# Editing an antibody Fv against an Actinomadura sulfotransferase family protein

The starting design is an antibody Fv modelled against a sulfotransferase family protein from Actinomadura, possibly just one domain of it. Its CDR3 loops meet a hairpin of the target, while heavy-chain CDR1 and CDR2 cover a helix end and the loop beyond.

Target sequence: MNGLARSGTSTLIKRLLNGLQADFPGWSIARECSGRWVAKRCGWGALYGQSAAELRNRLDRFTGSEDAR

Starting design: VH: QVQLQQSGPELEKPGASVKISCKASGYTFTRSAYNWVKQSHGKSLEWIGLITSSGSFISYNQKFRGKATLTVDKSSSTAYMDLLSLTSEDSAVYFCARKDLKDDEAEYWGSGTPVTVSS VL: DIELTQSPAIMSASPGEKVTMTCSASSSVEHVHWYQQKSGTSPKRWIYDTSKLASGVPGRFSGSGSGNSYSLTISSVEAEDDATYYCQQALDFPFTFGSGTKVEIK

Folding the sequences together gives this model.
């Protein structure tokens, strides 16, 4: 099931990237070739995660959302 | 309009600890972060770390792990840095600097806290 | 850690001269930021995002560069420009500063 799994994984990754980018518009969000997720904001450093969910948690903690987006 | 007032100069003996404060005034309610910077006499600037105003995110320069501890008191809009187990190498001026997430162009600096550790 | 190397460490200039200082990064940093520090004072952000002047900074200052090579230029120095200038990267933790360029006005 390699082709199907890879195709589904790629679509899921694109959706997750788009979601993160929409929720954190001041940040540049990417997934590196290694599979590491990264968010960069000029002057504010870079945040890393092993998954989209981990990166989102760090983005939420960093931005100090007012307990709600 | 944000002003950062740092605590006054410290003179300490080796092995002591010191707590430096950085109080923000003119601050209403913003998401921000405090950076702490060390400057030894006649030397360059060293970044110690960053703490968000909520305290929910902290990043340390690994060189200062175990030496510096960053905290915030949200109710008084004050950031703190504890320096532990002081040596003469810790003698420096320590600056706090604050940036707001809503205004990337705004950056405010305290006047610095000199720390002198007697040899 | 991303290391920033500034050159020269010290320079002298007469009023009206053009001066240029450089900041070289050990890896690509997208932008550098420049701080001016006068003796006995805190640093002031002077140029941010490589080329944008902070509020109140005279137009004789400019910044340029990309990747790992950046510069700050003063087109015609004035006595008030006597200071040390530091570059900084804030792309990744830990943030790092260059060792500074001290500009002495004759």
């Amino acid at each position: 099931m390699n082709g199907l799994a890879r195709s589904g994984t790629s679509t899921l990754i694109k959706r997750l990237l788009n979601g993160l980018q929409a929720d954190f518009p001041g940040w540049s969000i990417a997934r590196e070739c290694s599979g590491r997720w990264v968010a960069k904001r000029c002057g504010w450093g870079a945040l890393y995660g092993q998954s989209a969910a981990e990166l989102r948690n760090r983005l939420d903690r960093f931005t100090g959302s007012e307990d709600a987006r | 309009q944000v002003q950062l007032q740092q605590s006054g100069p410290e003179l300490e003996k080796p092995g002591a600890s010191v707590k430096i404060s950085c109080k923000a005034s003119g601050y209403t309610f913003t998401r921000s972060a405090y950076n702490w910077v060390k400057q030894s006499h006649g030397k360059s600037l060293e970044w110690i770390g960053l703490i968000t105003s909520s305290g929910s995110f902290i990043s340390y320069n690994q060189k200062f792990r175990g030496k510096a501890t960053l905290t915030v008191d949200k109710s008084s809009s004050t950031a703190y840095m504890d320096l532990l187990s002081l040596t003469s190498e810790d003698s420096a001026v320590y600056f706090c600097a604050r940036k707001d997430l809503k205004d990337d162009e705004a950056e405010y600096w305290g006047s610095g806290t000199p720390v002198t550790v007697s040899s | 850690d991303i290391e920033l190397t500034q050159s020269p460490a010290i320079m002298s200039a007469s009023p009206g001269e053009k001066v240029t200082m450089t900041c070289s990064a050990s890896s690509s940093v997208e932008h550098v930021h420049w701080y001016q520090q006068k003796s006995g004072t805190s640093p002031k952000r002077w140029i941010y995002d490589t080329s944008k002047l902070a509020s109140g900074v005279p137009g004789r200052f400019s910044g340029s560069g990309s990747g790992n090579s950046y510069s700050l230029t003063i087109s015609s120095v004035e006595a008030e420009d006597d200071a040390t200038y530091y570059c900084q990267q804030a792309l990744d933790f830990p943030f790092t500063f260059g060792s500074g360029t001290k500009v002495e006005i004759k």

Antibody residues carry H: or L: and are numbered sequentially along each chain; target residues have no prefix. The hairpin spans Lys40 to Tyr48, with Trp44 amid several antibody side chains, and the helix includes Arg61, Phe62 and Thr63.

All structures are computed, and changes in binding reflect how a prediction model rates each interface, not measurements. Each step starts from the working design, the best so far.

## The heavy chain around Trp44 and the helix

The first step changes H:Leu101 to Asn in CDR-H3. The leucine packs against Trp44 and Thr63, and its backbone hydrogen-bonds to Arg41. The variant ranks worse. Asn adds a hydrogen bond to Arg41 but loses Thr63, suggesting that nonpolar reach matters more here. Leucine stays.

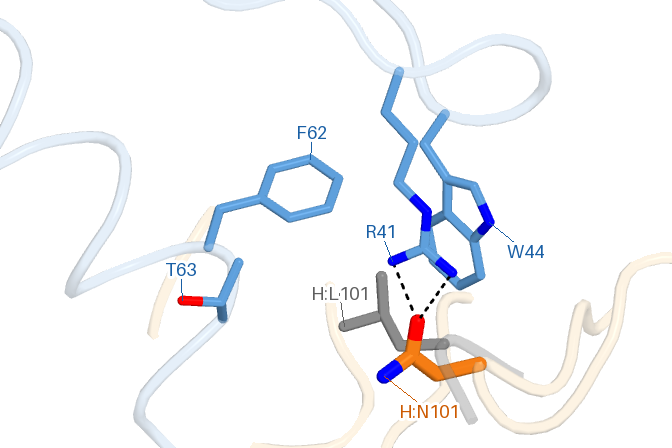
H:Leu101 to Asn near Arg41, Trp44, Phe62 and Thr63, with the old side chain gray, the new one orange and target residues blue. Throughout, dashed lines are the polar contacts of just the one model drawn; the text counts only contacts that most of the models share.

Next is H:Leu50 to Phe, at a CDR-H2 residue that only grazes Phe62. The modelled interaction gets weaker, and the edit is dropped. No reliable pose emerges, so a poor fit for the ring is only a guess.

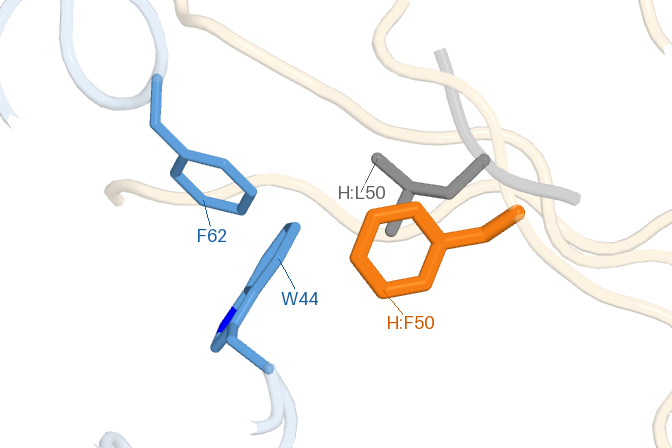
H:Leu50 to Phe, with Trp44 and Phe62.

One step pairs H:Arg31 to Asn with L:His31 to Phe. The arginine forms a salt bridge with Glu66 and a hydrogen bond to the Thr63 backbone; the histidine rests on Cys42. This variant is expected to be a weaker binder and is discarded. The pose shifts, leaving Asn skimming Asp67 and Phe against Gly45. H:Lys99 loses its bond to Gly43, and H:Asp104 its salt bridge with Arg41. Either edit could be responsible.

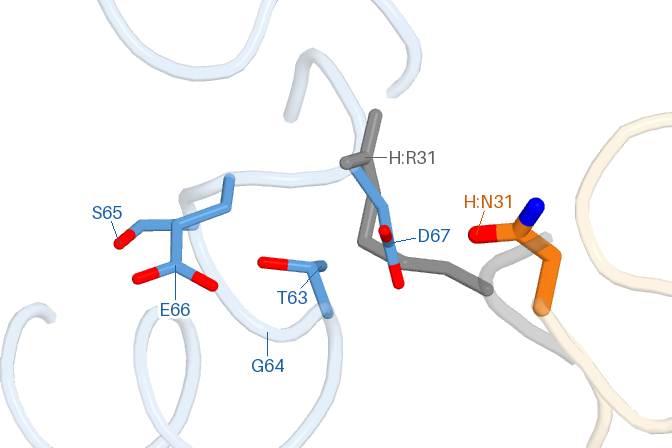
H:Arg31 to Asn beside the target stretch from Thr63 to Asp67.

## CDR-L3 and the neighbouring heavy-chain loops

L:Phe95, which lies against Trp44 and Gly45, changes to Leu. The result is inferior by the score, so Phe remains. Leucine hardly reaches Gly45 and no longer packs on Trp44, probably because it lacks the ring's broad, flat face.

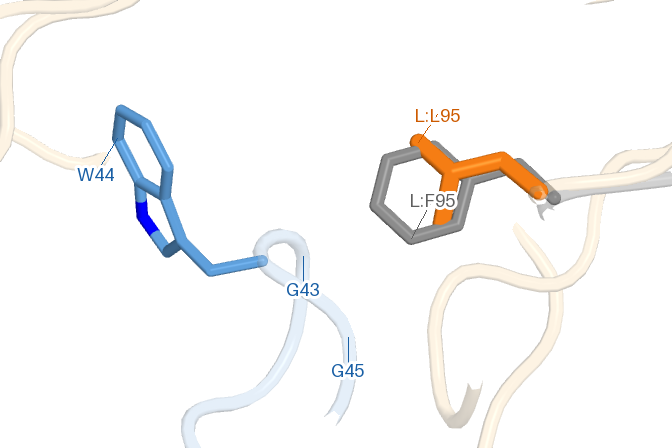
L:Phe95 to Leu, with Gly43, Trp44 and Gly45.

L:Leu91 to Val shortens a residue that packs on Lys40 and shares a backbone hydrogen bond with Ala46. The ranking is about the same, and the edit is not kept. Valine only brushes Gly45 and Ala46, but L:Ala90 gains a backbone bond to Gly43, which may compensate.

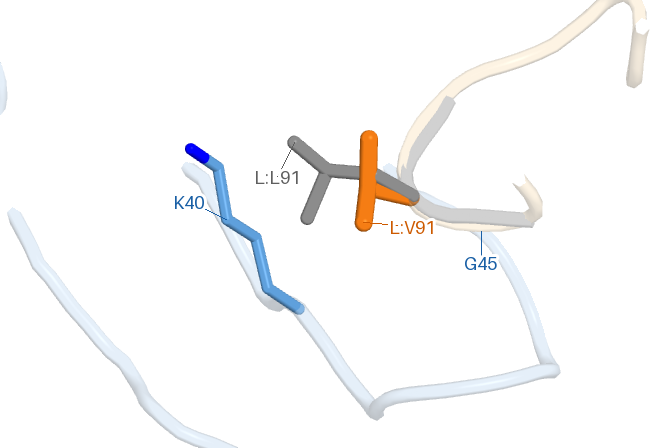
L:Leu91 to Val, with Lys40 and Gly45.

In CDR-H2, H:Ser56 touches Arg61 and hydrogen-bonds to its backbone. Changing it to Tyr weakens the modelled interaction, so serine stays. Tyrosine keeps the packing without the hydrogen bond, and its bulk may be awkward against the helix.

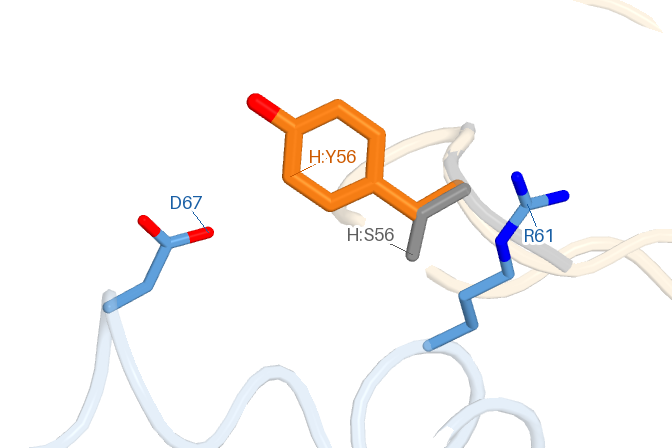
H:Ser56 to Tyr, with Arg61 and Asp67.

H:Asp100 to Glu lengthens a CDR-H3 side chain at the fringe of Trp44. The score is essentially unchanged, and Asp is retained. Glutamate makes the same marginal contact, apparently finding nothing new within reach.

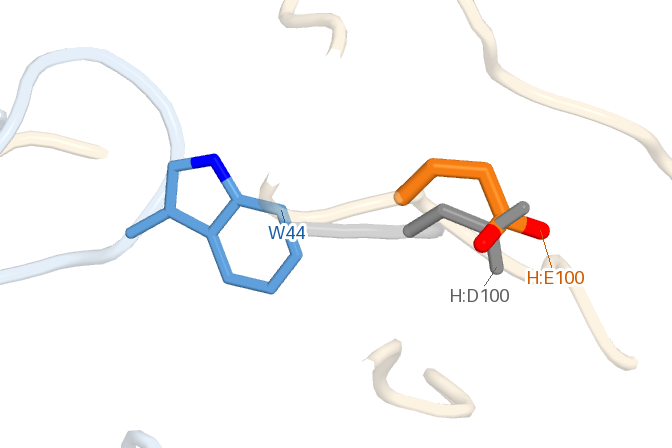
H:Asp100 to Glu beside Trp44.

L:Phe93 to Tyr and L:Phe95 to Val come together. Both original rings pack on Gly45, and L:Phe95 also meets Trp44. The pair ranks far worse and is set aside. The model cannot place the complex confidently. Removing the ring at L:95 is a plausible cause, but the tyrosine's effect cannot be separated.

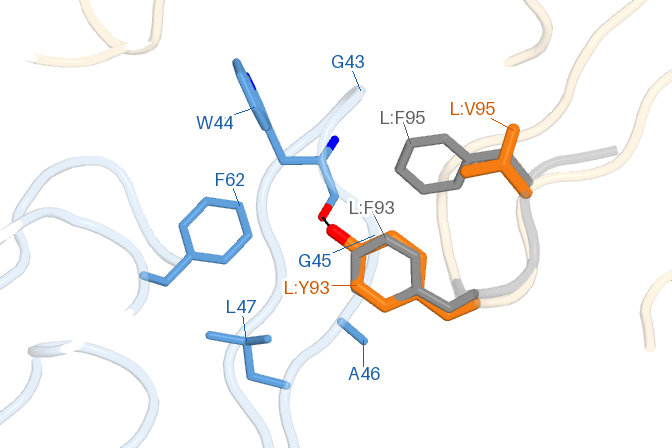
L:Phe93 to Tyr and L:Phe95 to Val, with Gly43 through Leu47 and Phe62.

L:Phe95 to Trp puts a larger aromatic in place of the ring covering Trp44 and Gly45. Predicted binding is weaker, and Phe is kept. Tryptophan holds Trp44 but loses Gly45. With the leucine result, this suggests that the site favors phenylalanine's particular size and shape.

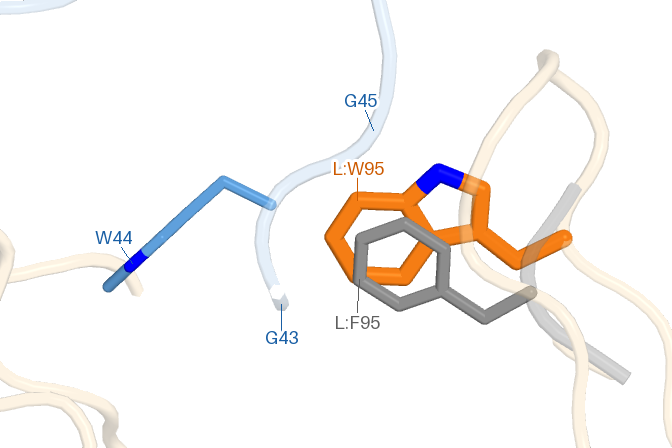
L:Phe95 to Trp, with Gly43, Trp44 and Gly45.

L:Asp92 packs against Tyr48 and hydrogen-bonds to it. With L:Asp92 to Glu, the modelled interaction gets stronger, and this becomes the working design. Glutamate keeps the hydrogen bond and adds a salt bridge to Lys40, likely thanks to its extra methylene. L:Ala90 also gains backbone bonds to Gly43 and Trp44.

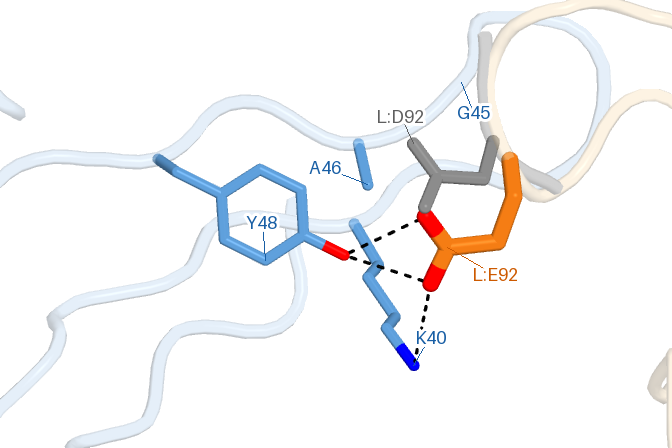
L:Asp92 to Glu, with Lys40, Gly45, Ala46 and Tyr48.

L:Ala90 to Leu enlarges a residue that now sits on Gly43 and makes backbone hydrogen bonds with Gly43, Trp44 and Gly45. It ranks worse, so alanine stays. Of those bonds, only the one to Gly45 survives, and L:Glu92 loses its salt bridge. The larger side chain probably pushes the loop off the hairpin turn.

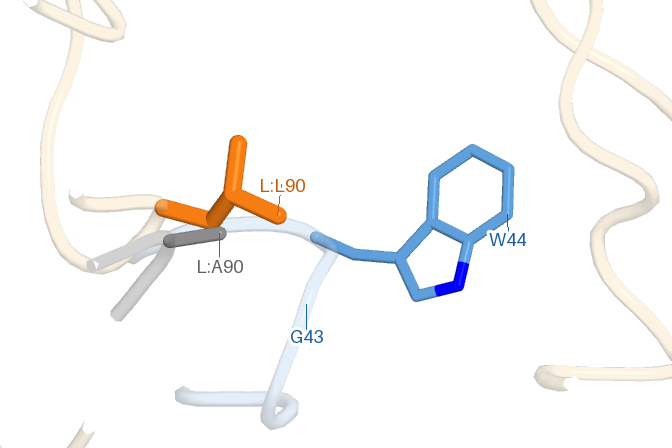
L:Ala90 to Leu, with Gly43 and Trp44.

Another step combines H:Ser56 to Ala with L:Leu91 to Asp. The serine touches and hydrogen-bonds to Arg61; the leucine now packs on Lys40 and Cys42, with its backbone bonded to Ala46. The combination is superior by the score, and both edits are carried forward. Alanine retains only the Arg61 packing and aspartate only the backbone bond, while L:Ala90 loses its bonds to Gly43 and Trp44. These contacts don't explain the gain, and neither edit can take the credit alone.

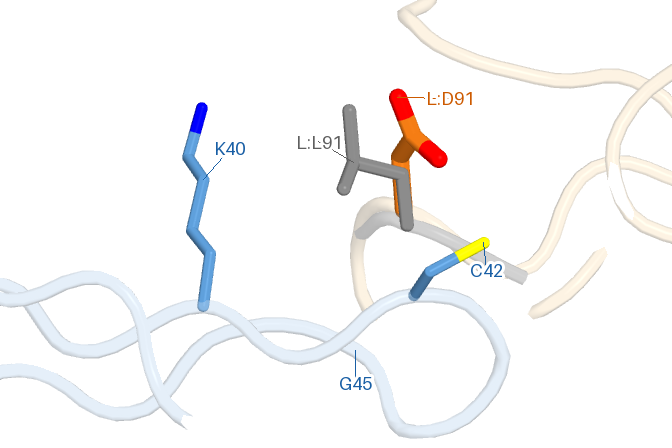
L:Leu91 to Asp, with Lys40, Cys42 and Gly45.

## The cluster around Trp44 and Phe62

H:Leu101 now packs on Trp44, Phe62 and Thr63, its backbone still bonded to Arg41. Changing it to Met gives what is expected to be a stronger binder, and the edit joins the working design. Methionine keeps the same partners, and L:Ala90 regains its bond to Gly43. A flexible nonpolar chain may fit this patch more snugly than branched leucine or short, polar asparagine.

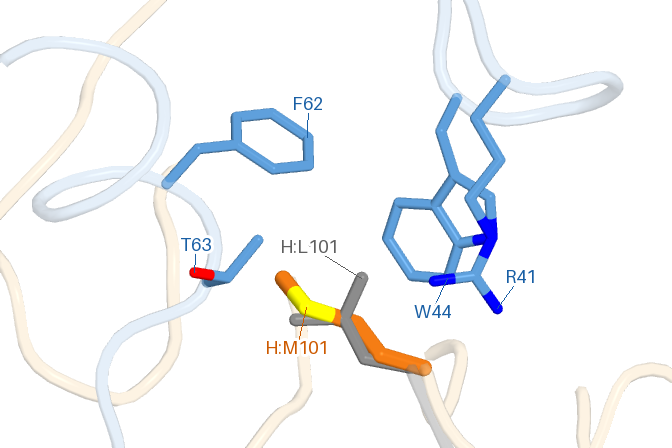
H:Leu101 to Met, with Arg41, Trp44, Phe62 and Thr63.

H:Leu50 to Ser puts a small polar residue where leucine lightly touches Phe62. The modelled interaction gets much weaker, and the edit is rejected. Serine makes no lasting target contact. Elsewhere, H:Phe57 comes off Arg61, and H:Thr30 and H:Lys74 lose contacts with Glu66, which suggests that leucine supports the surrounding loops.

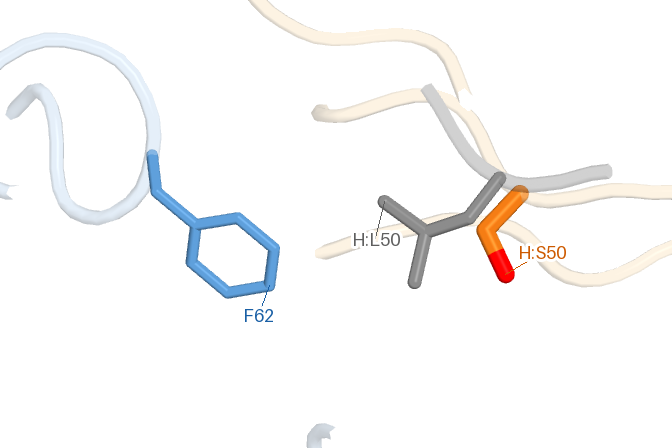
H:Leu50 to Ser near Phe62.

H:Leu50 to Trp places a bulky aromatic at the same glancing contact with Phe62. This ranks far worse, and leucine remains. There is no trustworthy pose to inspect, but the Phe, Ser and Trp results together imply a space suited to a medium aliphatic side chain.

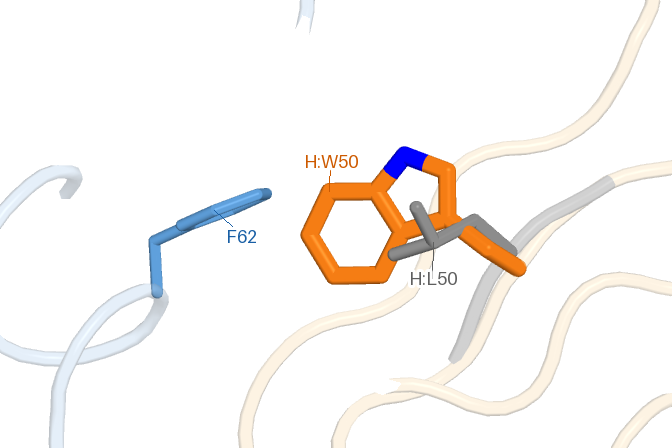
H:Leu50 to Trp near Phe62, laid onto the working design's pose.

H:Ala33 to Tyr and L:Ala90 to Val enlarge residues on both chains. H:Ala33 packs on Trp44, while L:Ala90 sits on Gly43 and bonds through its backbone to Gly43 and Gly45. The variant is far inferior by the score, and neither edit is kept. Its pose is uncertain. Crowding at the hairpin turn is plausible, though the blame cannot be divided.

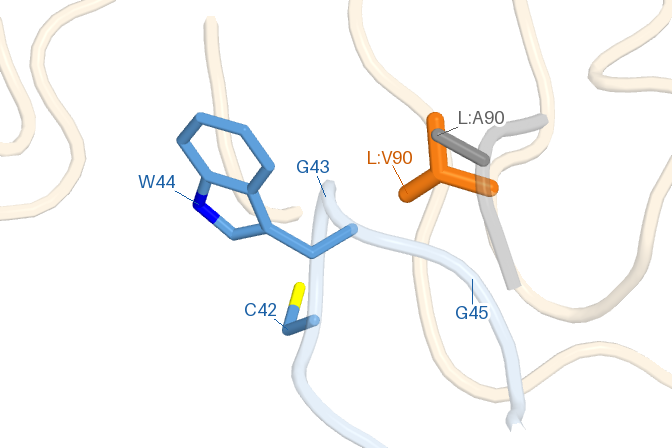
L:Ala90 to Val beside Cys42 through Gly45, laid onto the working design's pose.

## What the target wants from a binder

The best design overall carries H:Ser56 to Ala, H:Leu101 to Met, L:Leu91 to Asp and L:Asp92 to Glu. It ranks far better than the start, and its interface is predicted with confidence.

Final design: VH: QVQLQQSGPELEKPGASVKISCKASGYTFTRSAYNWVKQSHGKSLEWIGLITSSGAFISYNQKFRGKATLTVDKSSSTAYMDLLSLTSEDSAVYFCARKDMKDDEAEYWGSGTPVTVSS VL: DIELTQSPAIMSASPGEKVTMTCSASSSVEHVHWYQQKSGTSPKRWIYDTSKLASGVPGRFSGSGSGNSYSLTISSVEAEDDATYYCQQADEFPFTFGSGTKVEIK

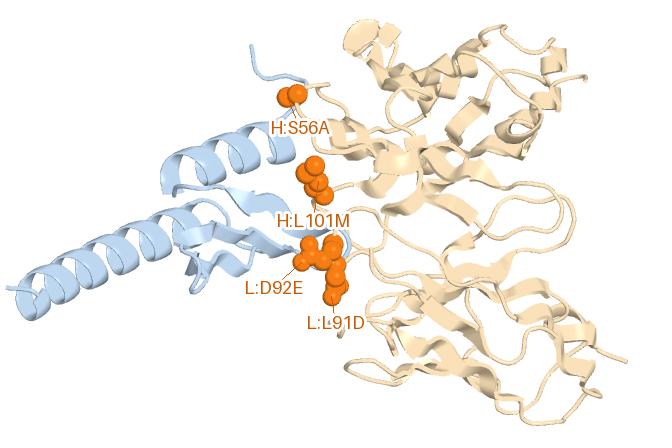
The final complex, with the target pale blue, the antibody pale orange and the changed side chains as orange spheres.

The predictions favor a close nonpolar fit around Trp44, Gly45 and Phe62: phenylalanine at L:95, methionine at H:101 and leucine in support at H:50. Alanine at L:90 appears to let the backbone pair with the hairpin turn. H:Ala33, H:Phe57 and L:Phe93 complete the packing, though none is tested alone.

At the edges, they favor charges long enough to reach their partners, most clearly glutamate at L:92 for Lys40 and Tyr48. The final model also pairs H:Asp104 with Arg41 and H:Arg98 with Glu66, while H:Lys99 and H:Arg31 bond to the target backbone. L:91 tolerates varied side chains, and H:100 accepts either acid.

The predictions argue against bulk at L:90 or H:56, a short polar residue at H:101, and either larger or smaller replacements for L:Phe95 and H:Leu50, even though that leucine scarcely meets the target.